# Nanobody substitutions at the interface with Staphylococcus aureus ComGD

The starting design was a nanobody (VHH) modelled against strands and adjoining loops of ComGD, a minor pilin of the competence type IV pilus of Staphylococcus aureus. All structures and binding effects described here were computed, not measured.

Target sequence: MSIFLLLTMTSKGLSNLRVIDDEANIISFITELNYIKSQAIANQGYINVRFYENSDTIKVIENNKIRFLKLKVGKIINVAKVDIIAFDKKGNINKFGSITIDNNNSIYRIIFHIEKGRIRYEKL

Starting binder sequence: QVQLQESGGGLVQAGGSLRLSCVASGRTDDLRNTVWFRQAPGKERKFVAAIARKKNPAAESVKGRFTISRDNAKNTVHLQMNSLKPEDTAVYYCHSRPKNSRDVYWGKGTQVTVSS

Co-folded model of the target and the binder:
């Protein structure tokens, strides 16, 4: 196998594989949100997460520090009444609701529950 | 070049109905993840409704009044707007990714004006 073929496959293939598997991208996004929940518990403080319609960017606010997460594929198309959620120090989410994601191949709803900060999804 | 084209906008009395259409120009055919947005003057674009496989999501403000559907024979997505209100006044855009395309396409918009 030539070195050129291996380099081409390595540099190109990983990005395309993540784009093609849209359910894995949703699961990865929920994993990121659950990590934020764990950080709120570990740090004994609130972490706010802001969603934006027609955007792939999510804003995370912890102790006046701001960082951004980005959807790998697609964008948020509807935030309804949960444009911002907060994880508390017990891992609860401050409100029930959902956001809708167009993941380029499928449309998903991400559903936030208050108790235990439970997050689930449904393919529409 | 592929372009989306909206049609069916116009002036209508409150309580009336309009049917918007979104068609891909040229020979690309499948408008699978078509999303309608609207933009009122001086406002940001807001989600209206989308085509999905099982359940078509819609904004709370239009649920029960607007219905989105696909006509596969004409490769067209329709937005049926009933019980129109003055607050529905906006430019309506369709946004889609044709099948087998990496690109996402926007239409040029169609004006809907609802008089009281």
């Amino acid at each position: 196998m030539s070195i050129f073929l291996l380099l081409t496959m390595t540099s190109k293939g990983l990005s395309n594989l993540r784009v093609i598997d849209d359910e894995a991208n949703i699961i990865s996004f929920i994993t990121e949100l659950n990590y934020i929940k764990s950080q709120a518990i570990a740090n004994q403080g609130y972490i706010n997460v802001r969603f934006y319609e027609n955007s792939d960017t999510i804003k995370v606010i912890e102790n006046n520090k701001i960082r951004f997460l980005k959807l790998k594929v697609g964008k948020i198309i509807n935030v309804a009444k949960v444009d911002i959620i907060a994880f508390d120090k017990k891992g609860n989410i401050n409100k029930f609701g959902s956001i809708t994601i167009d993941n380029n191949n499928s449309i998903y709803r991400i559903i936030f529950h208050i108790e235990k900060g439970r997050i689930r999804y449904e393919k529409l | 070049q592929v372009q989306l084209q909206e049609s069916g906008g116009g002036l209508v009395q409150a309580g009336g109905s309009l049917r918007l259409s979104c068609v891909a120009s040229g020979r690309t055919d499948d408008l699978r993840n078509t999303v309608w947005f609207r933009q009122a003057p001086g406002k940001e674009r807001k989600f209206v409704a989308a085509i999905a496989r099982k359940k078509n999501p819609a904004a709370e403000s239009v649920k029960g009044r607007f219905t989105i559907s696909r006509d596969n024979a004409k490769n067209t997505v329709h937005l049926q707007m009933n019980s129109l209100k003055p607050e529905d006044t906006a430019v309506y855009y369709c946004h889609s990714r044709p099948k087998n395309s990496r690109d996402v396409y926007w239409g040029k918009g169609t004006q809907v004006t609802v008089s009281s």

Numbering runs sequentially along each chain rather than by an antibody scheme. The binder's CDR2 lay against the target's C-terminal end, where A52, K54, K55 and P57 all packed against target L124. A52 also met target I107, P57 met target T100, and K55 formed a salt bridge with target E122. In CDR1, N33 hydrogen bonded to target D102 and the backbone of target N104. In CDR3, R97 rested against target N104 and H95 hydrogen bonded to target K75. From the framework, F47 lay on target I77 and N78, and F37 on target N54. Each trial was made from, and compared with, the best design so far, called the parent.

Trial 1. A50Q caused a large predicted loss of binding. The alanine, in CDR2, had only grazed target I77 and I107, and the glutamine variant could not be placed on the target with confidence. A longer, polar side chain may have lacked both room and hydrogen bond partners beside these two isoleucines.

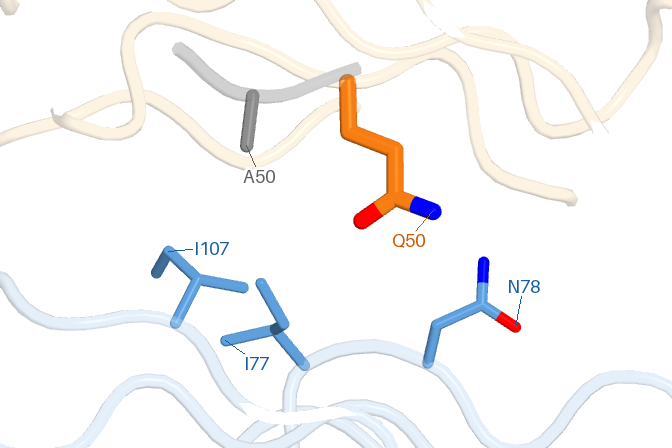
A50Q is shown with target I77, N78 and I107, the old side chain in gray, the new one in orange and the target's residues in blue. These views use one predicted model apiece and draw its polar contacts as dashes; the text goes by what most predictions agree on, which may be fewer bonds.

Trial 2. With A50G/K55E, predicted binding was greatly reduced. No reliable complex emerged. Binder K55 had paired with target E122 and leaned on target L124, so glutamate probably turned an attraction into a repulsion, despite the positive target R109 nearby. Glycine also removed the methyl group facing target I77 and I107, and the two effects could not be separated.

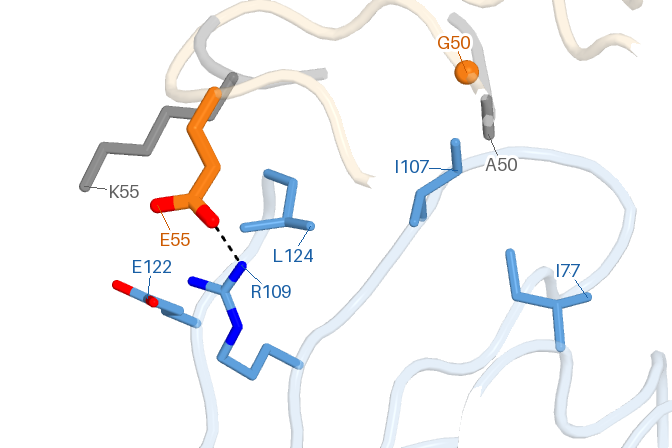
K55E and A50G are shown with target I77, I107, R109, E122 and L124.

Trial 3. K55R/A58Y improved predicted binding, and this variant became the parent. Arginine kept the salt bridge to target E122 and stayed near the like charge of target R109, but gave up the packing against target L124. Tyrosine, also in CDR2, only brushed target N78, as alanine had. Elsewhere, binder W106 came to rest against target N54. These contacts did not clearly explain the gain, and neither substitution could be credited alone.

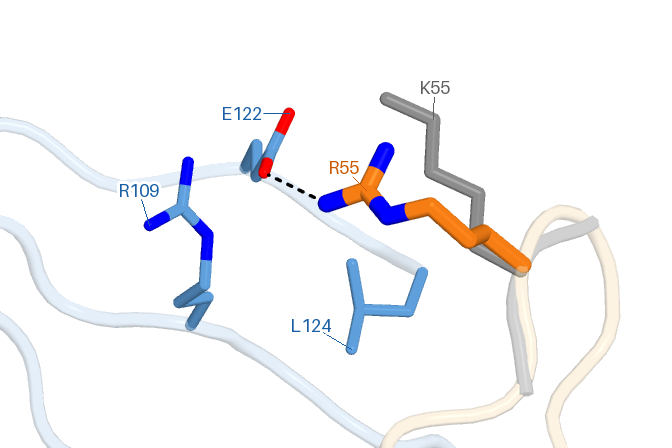
K55R is shown beside target R109, E122 and L124.

Trial 4. N33K/N100G was predicted to be very harmful. In the parent, binder N33 hydrogen bonded to the backbone of target N104 and lay against target N105, while binder N100, in CDR3, had no lasting contact. The variant had no dependable placement. Lysine may have disturbed the fit against the target loop, or glycine may have loosened CDR3.

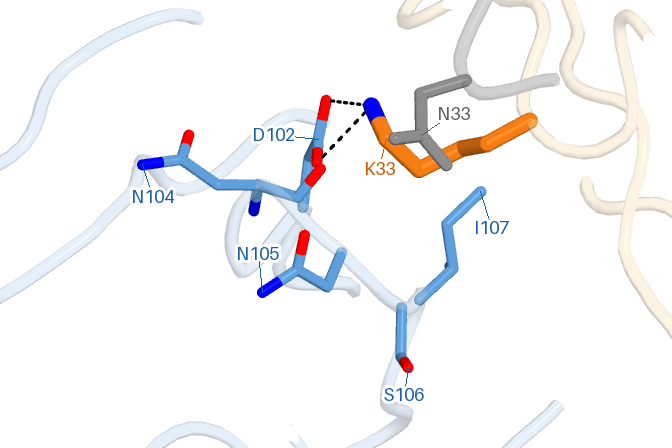
N33K is shown with target D102 and N104 through I107.

Trial 5. R53G had a strongly negative predicted effect. Binder R53, in CDR2, had shared a backbone-to-backbone hydrogen bond with target L124, and the variant's position on the target was uncertain. Glycine can make the same bond, so that contact alone did not explain the loss. Added loop flexibility was one possible cause in this parent.

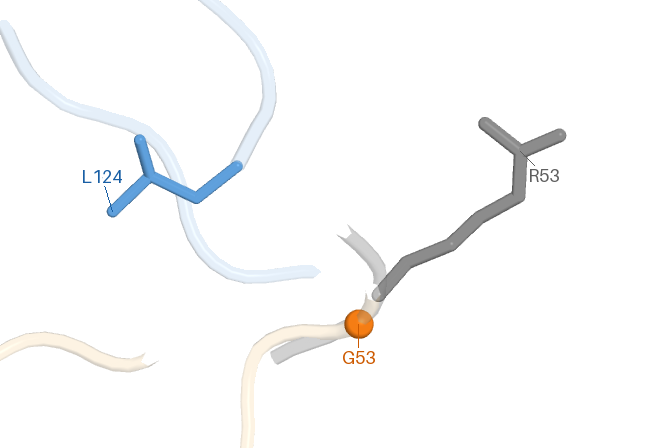
R53G is shown near target L124, with the variant laid onto the parent's pose.

Trial 6. N33K alone sharply reduced predicted binding. Again no convincing complex was found, so the glycine of trial 4 was not needed for such a loss. In this parent, the longer, charged lysine apparently could not stand in for asparagine against target N104 and N105.

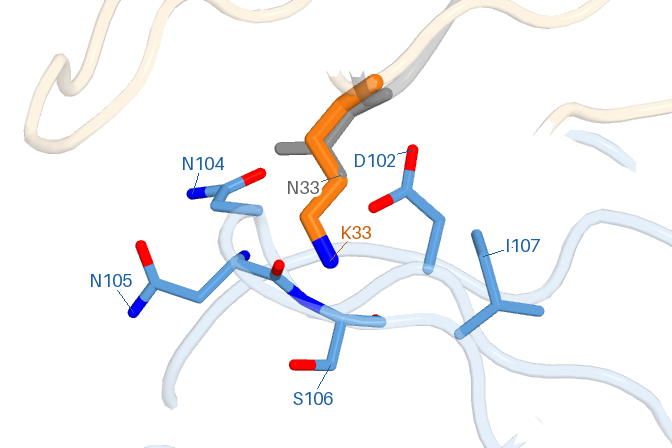
N33K is shown on the parent's pose, with target D102 and N104 through I107.

Trial 7. R97A was expected to hurt binding badly. The CDR3 arginine had both hydrogen bonded to target N104 and packed against it, and the alanine variant had no well-defined binding mode. A methyl group offers neither the reach nor the hydrogen bond donors of arginine, which plausibly weakened the hold on this target loop.

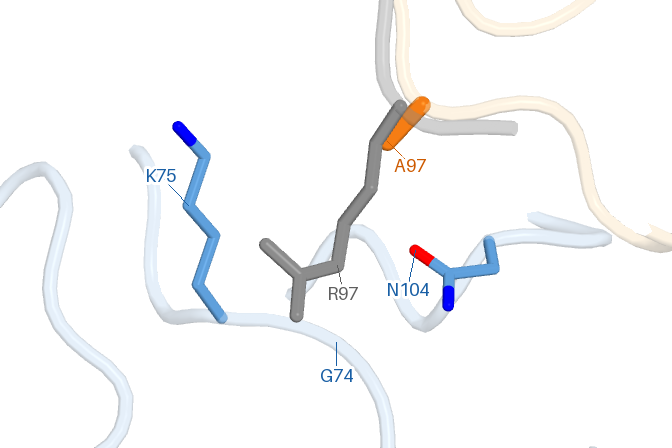
R97A is shown on the parent's pose, with target G74, K75 and N104.

Trial 8. N33W produced a large predicted loss. The variant could not be positioned reliably. A rigid, bulky indole was probably a poor replacement for the small amide that had bonded to the backbone of target N104 and fitted against target N105.

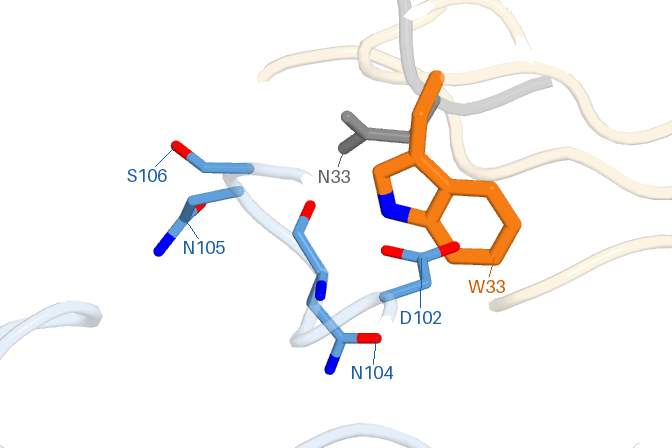
N33W is laid onto the parent's pose beside target D102, N104, N105 and S106.

Trial 9. For A50Y/P98T, the predicted effect was strongly negative. Binder A50 had made only glancing contact with target I77, and binder P98, in CDR3, had no consistent partner. With no credible complex to inspect, crowding by the tyrosine ring and a change in CDR3 shape on losing proline both remained possible.

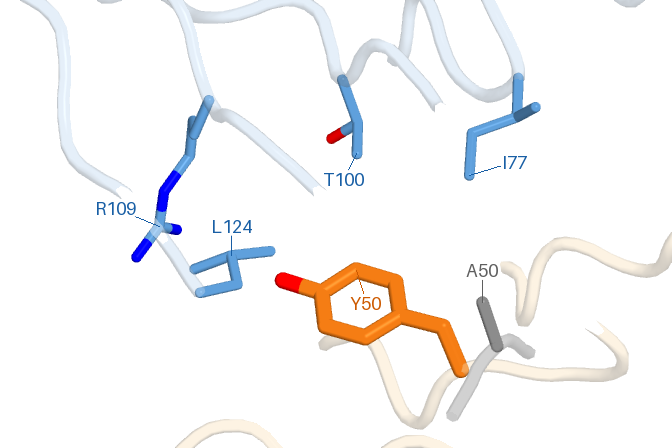
A50Y is shown with target I77, T100, R109 and L124.

Trial 10. P57R/Y58F greatly reduced predicted binding. Binder P57 had sat against target T100 and L124, whereas binder Y58 scarcely reached target N78. The variant had no trustworthy placement. Arginine would have replaced a compact ring with a long positive side chain near target R109, a plausible penalty, although removal of the tyrosine hydroxyl was not tested separately.

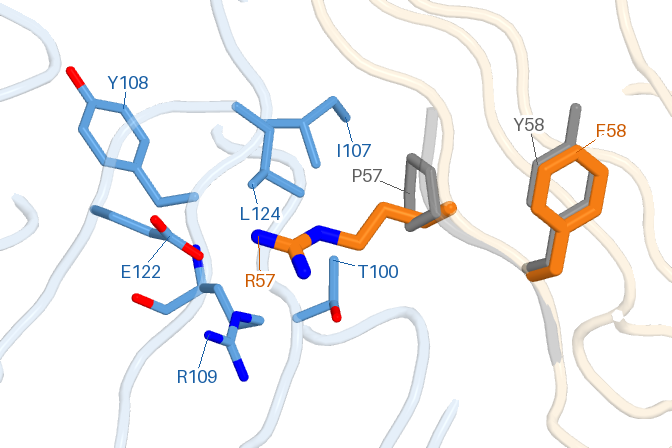
P57R and Y58F are shown on the parent's pose, with target residues including T100, R109, E122 and L124.

Trial 11. R53D/P57L was predicted to be highly harmful. It altered both the binder residue whose backbone bonded to target L124 and the proline lying against target T100 and L124, and no clear binding mode remained. Leucine is nonpolar but lacks proline's backbone restraint, while aspartate reversed a charge near the target's C-terminus. Either could have unsettled CDR2.

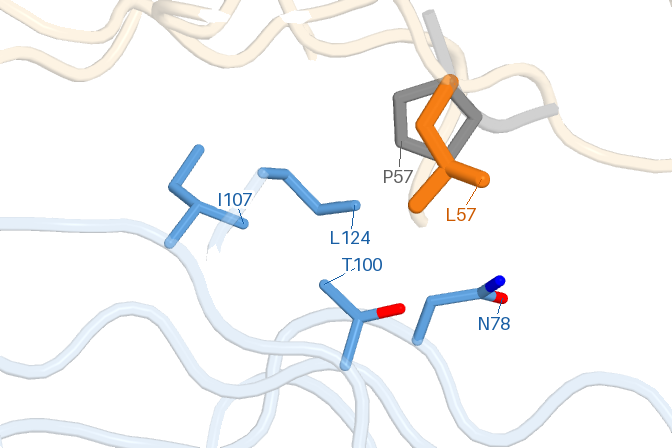
P57L is shown with target N78, T100, I107 and L124.

Trial 12. R53G/R55K gave a predicted gain, and both substitutions were carried forward. G53 kept the backbone bond to target L124, and the restored K55 regained packing against that leucine while still pairing with target E122. Binder N33 added contact with target S106 and I107, binder R97 traded target N104 for a salt bridge with target D102, and binder K54 left target L124. This variant differed from that of trial 5 only at position 55, so the predictions clearly preferred lysine to arginine there when G53 was present.

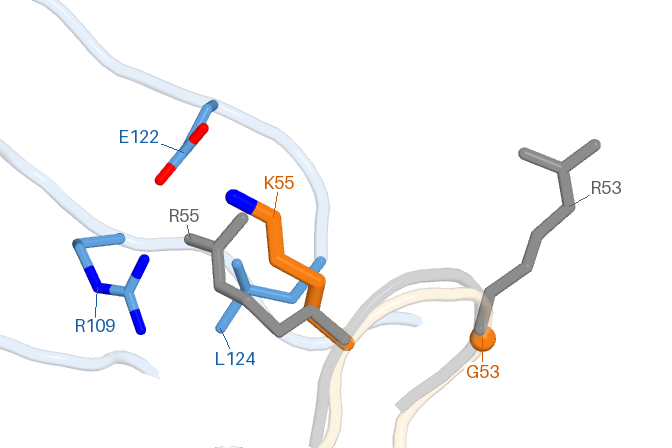
R55K and R53G are shown with target R109, E122 and L124.

Trial 13. N33K/P57D was predicted to be helpful and became the new parent. K33 replaced a hydrogen bond to target D102 with a salt bridge, while keeping the bond to the target N104 backbone and the packing against target S106 and I107. D57 lost proline's contact with target L124 but stayed against target T100, hydrogen bonded to target N78 and T100, and formed a salt bridge with target R109. The backbones of binder N56 and Y58 gained bonds to target R109 and N78, respectively, and binder R32 bonded to the target N105 backbone. In exchange, binder V35 and F37 lost their packing against target I77, and G53 its bond to target L124. Complementary charges at two sites probably outweighed these losses. Since N33K had been predicted to hurt in an earlier parent, its value seemed to depend on D57, the changes of trial 12, or both.

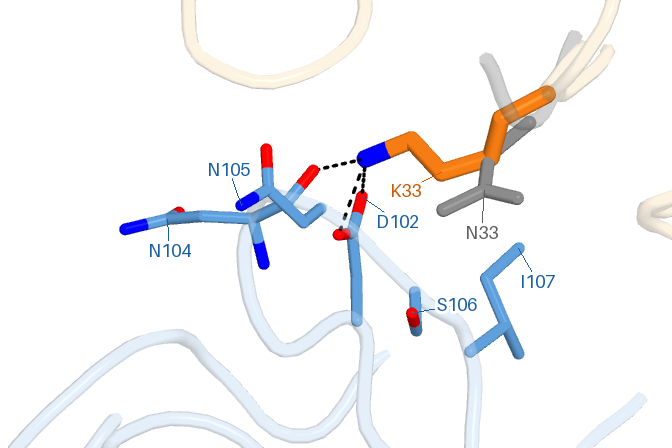
N33K is shown with target D102 and N104 through I107, with the old binder laid onto the new pose.

Trial 14. G53L/K55R led to a large predicted loss. Leucine, like glycine, only skimmed target L124. Arginine kept the salt bridge to target E122 and the packing against target L124, but brought its charge close to target R109, and binder R32 lost its bond to the target N105 backbone. Repulsion or a less favorable loop shape may have contributed, though these modest contact changes did not fully explain so large a drop.

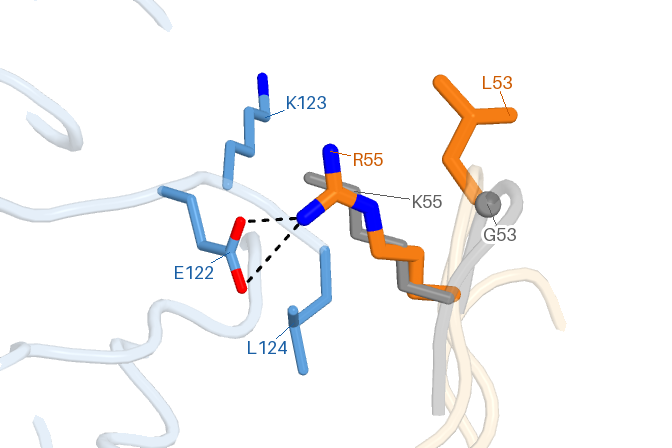
K55R and G53L are shown with target E122, K123 and L124.

Trial 15. G53S/D57I was expected to hurt binding severely. The variant could not be confidently placed. Isoleucine could reproduce neither aspartate's hydrogen bonds to target N78 and T100 nor its salt bridge to target R109, which was the likelier cause. Binder G53 had hardly touched target L124, but serine could still have affected the loop's backbone.

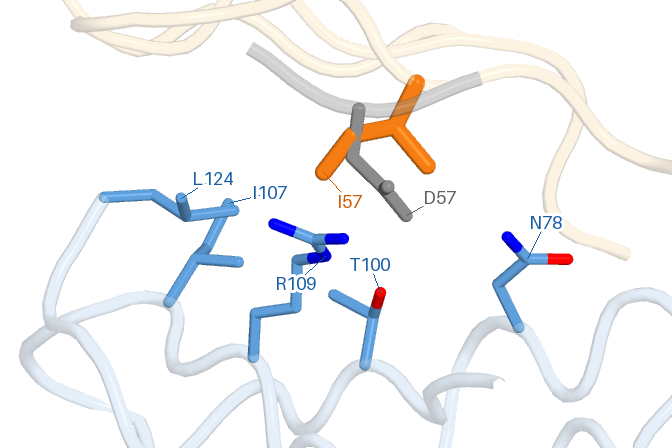
D57I is shown with target N78, T100, I107, R109 and L124.

Trial 16. After A50I/G53F, predicted binding was much reduced. Binder A50 had lightly touched target I107, and G53 target L124. Enlarging both left no reliable complex, suggesting that light contact did not mean there was space to fill, although either substitution might have been responsible.

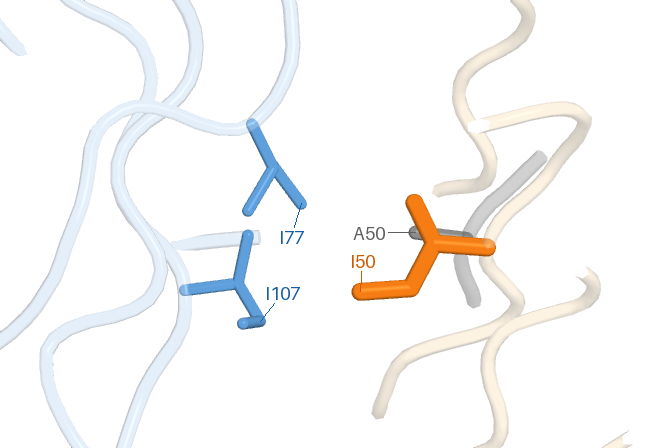
A50I is shown beside target I77 and I107.

Trial 17. A52W/R97S had a large negative predicted effect. Binder A52 had nestled against target I107 and L124, and binder R97 lay against target N104 in this parent. No convincing arrangement was found for the variant. Tryptophan may have overfilled a snug site, while serine shortened position 97 much as alanine had in trial 7.

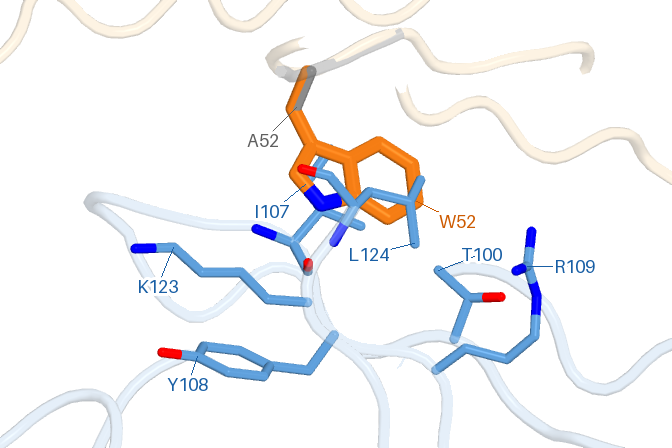
A52W is shown on the parent's pose, with target residues including T100, I107, R109 and L124.

Trial 18. V35I improved predicted binding and was kept. The CDR1 valine had only just reached target I77, D102 and I107, whereas isoleucine packed against the latter two. As the sole substitution, it could be credited with the gain. One extra methylene probably closed a small gap while preserving a branched, nonpolar shape.

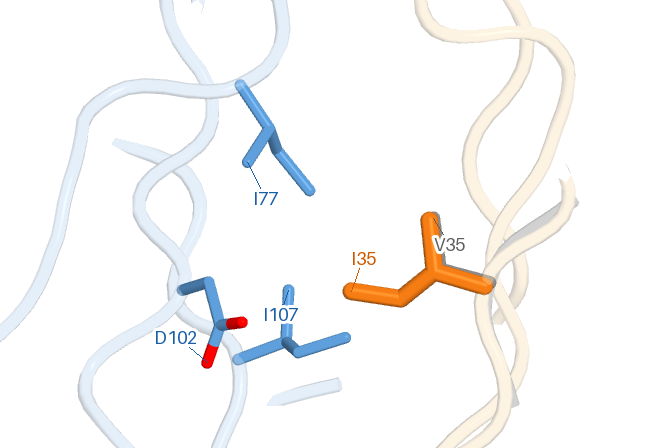
V35I is shown with target I77, D102 and I107.

The design from trial 18 was the best overall, with predicted binding greatly improved over the start and a confidently modelled interface. It carried N33K/V35I/R53G/P57D/A58Y, with position 55 back at its original lysine.

Final binder sequence: QVQLQESGGGLVQAGGSLRLSCVASGRTDDLRKTIWFRQAPGKERKFVAAIAGKKNDYAESVKGRFTISRDNAKNTVHLQMNSLKPEDTAVYYCHSRPKNSRDVYWGKGTQVTVSS

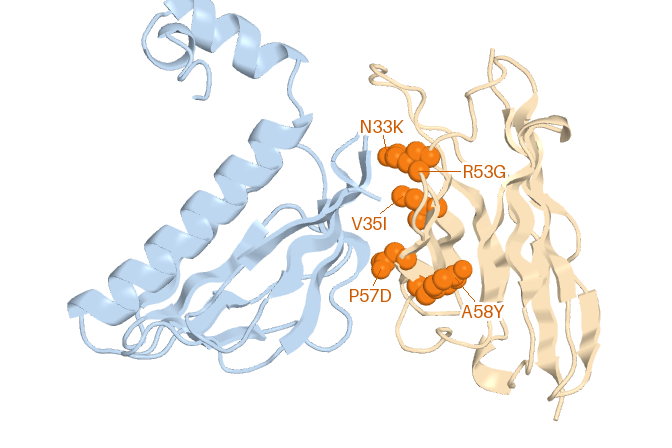
The whole final complex is shown with the target in pale blue, the binder in pale orange and the side chains that differ from the start as orange spheres.

Against ComGD, the predictions favored matched charges around a closely fitted nonpolar patch. Binder K33 paired with target D102, K55 with target E122, and D57 with target R109, with the short aspartate also bonding to target N78 and T100. Lysine at 33 was favored only alongside G53, K55 and D57, so these are best treated as a set. The nonpolar fit came from binder I35 against target I107, the small A52 against target I107 and L124, and the aromatic F47 against target I77 and N78. Polar side chains at binder R32, R97 and N100 engaged the target loop at N104 and N105, and framework E60 paired with target K81, although of these four only R97 was changed on its own.

The predictions disfavored shortening binder R97 and placing tryptophan at 33. They also disfavored variants with larger residues at binder positions 50 or 52, glutamate at 55, arginine or an aliphatic chain at 57, or replacements for G53 once it was established, though most of that evidence came from paired substitutions. The predicted preference was for keeping positions 50, 52 and 53 small, retaining the charge pairs together, and adding bulk in small steps, as with isoleucine at 35.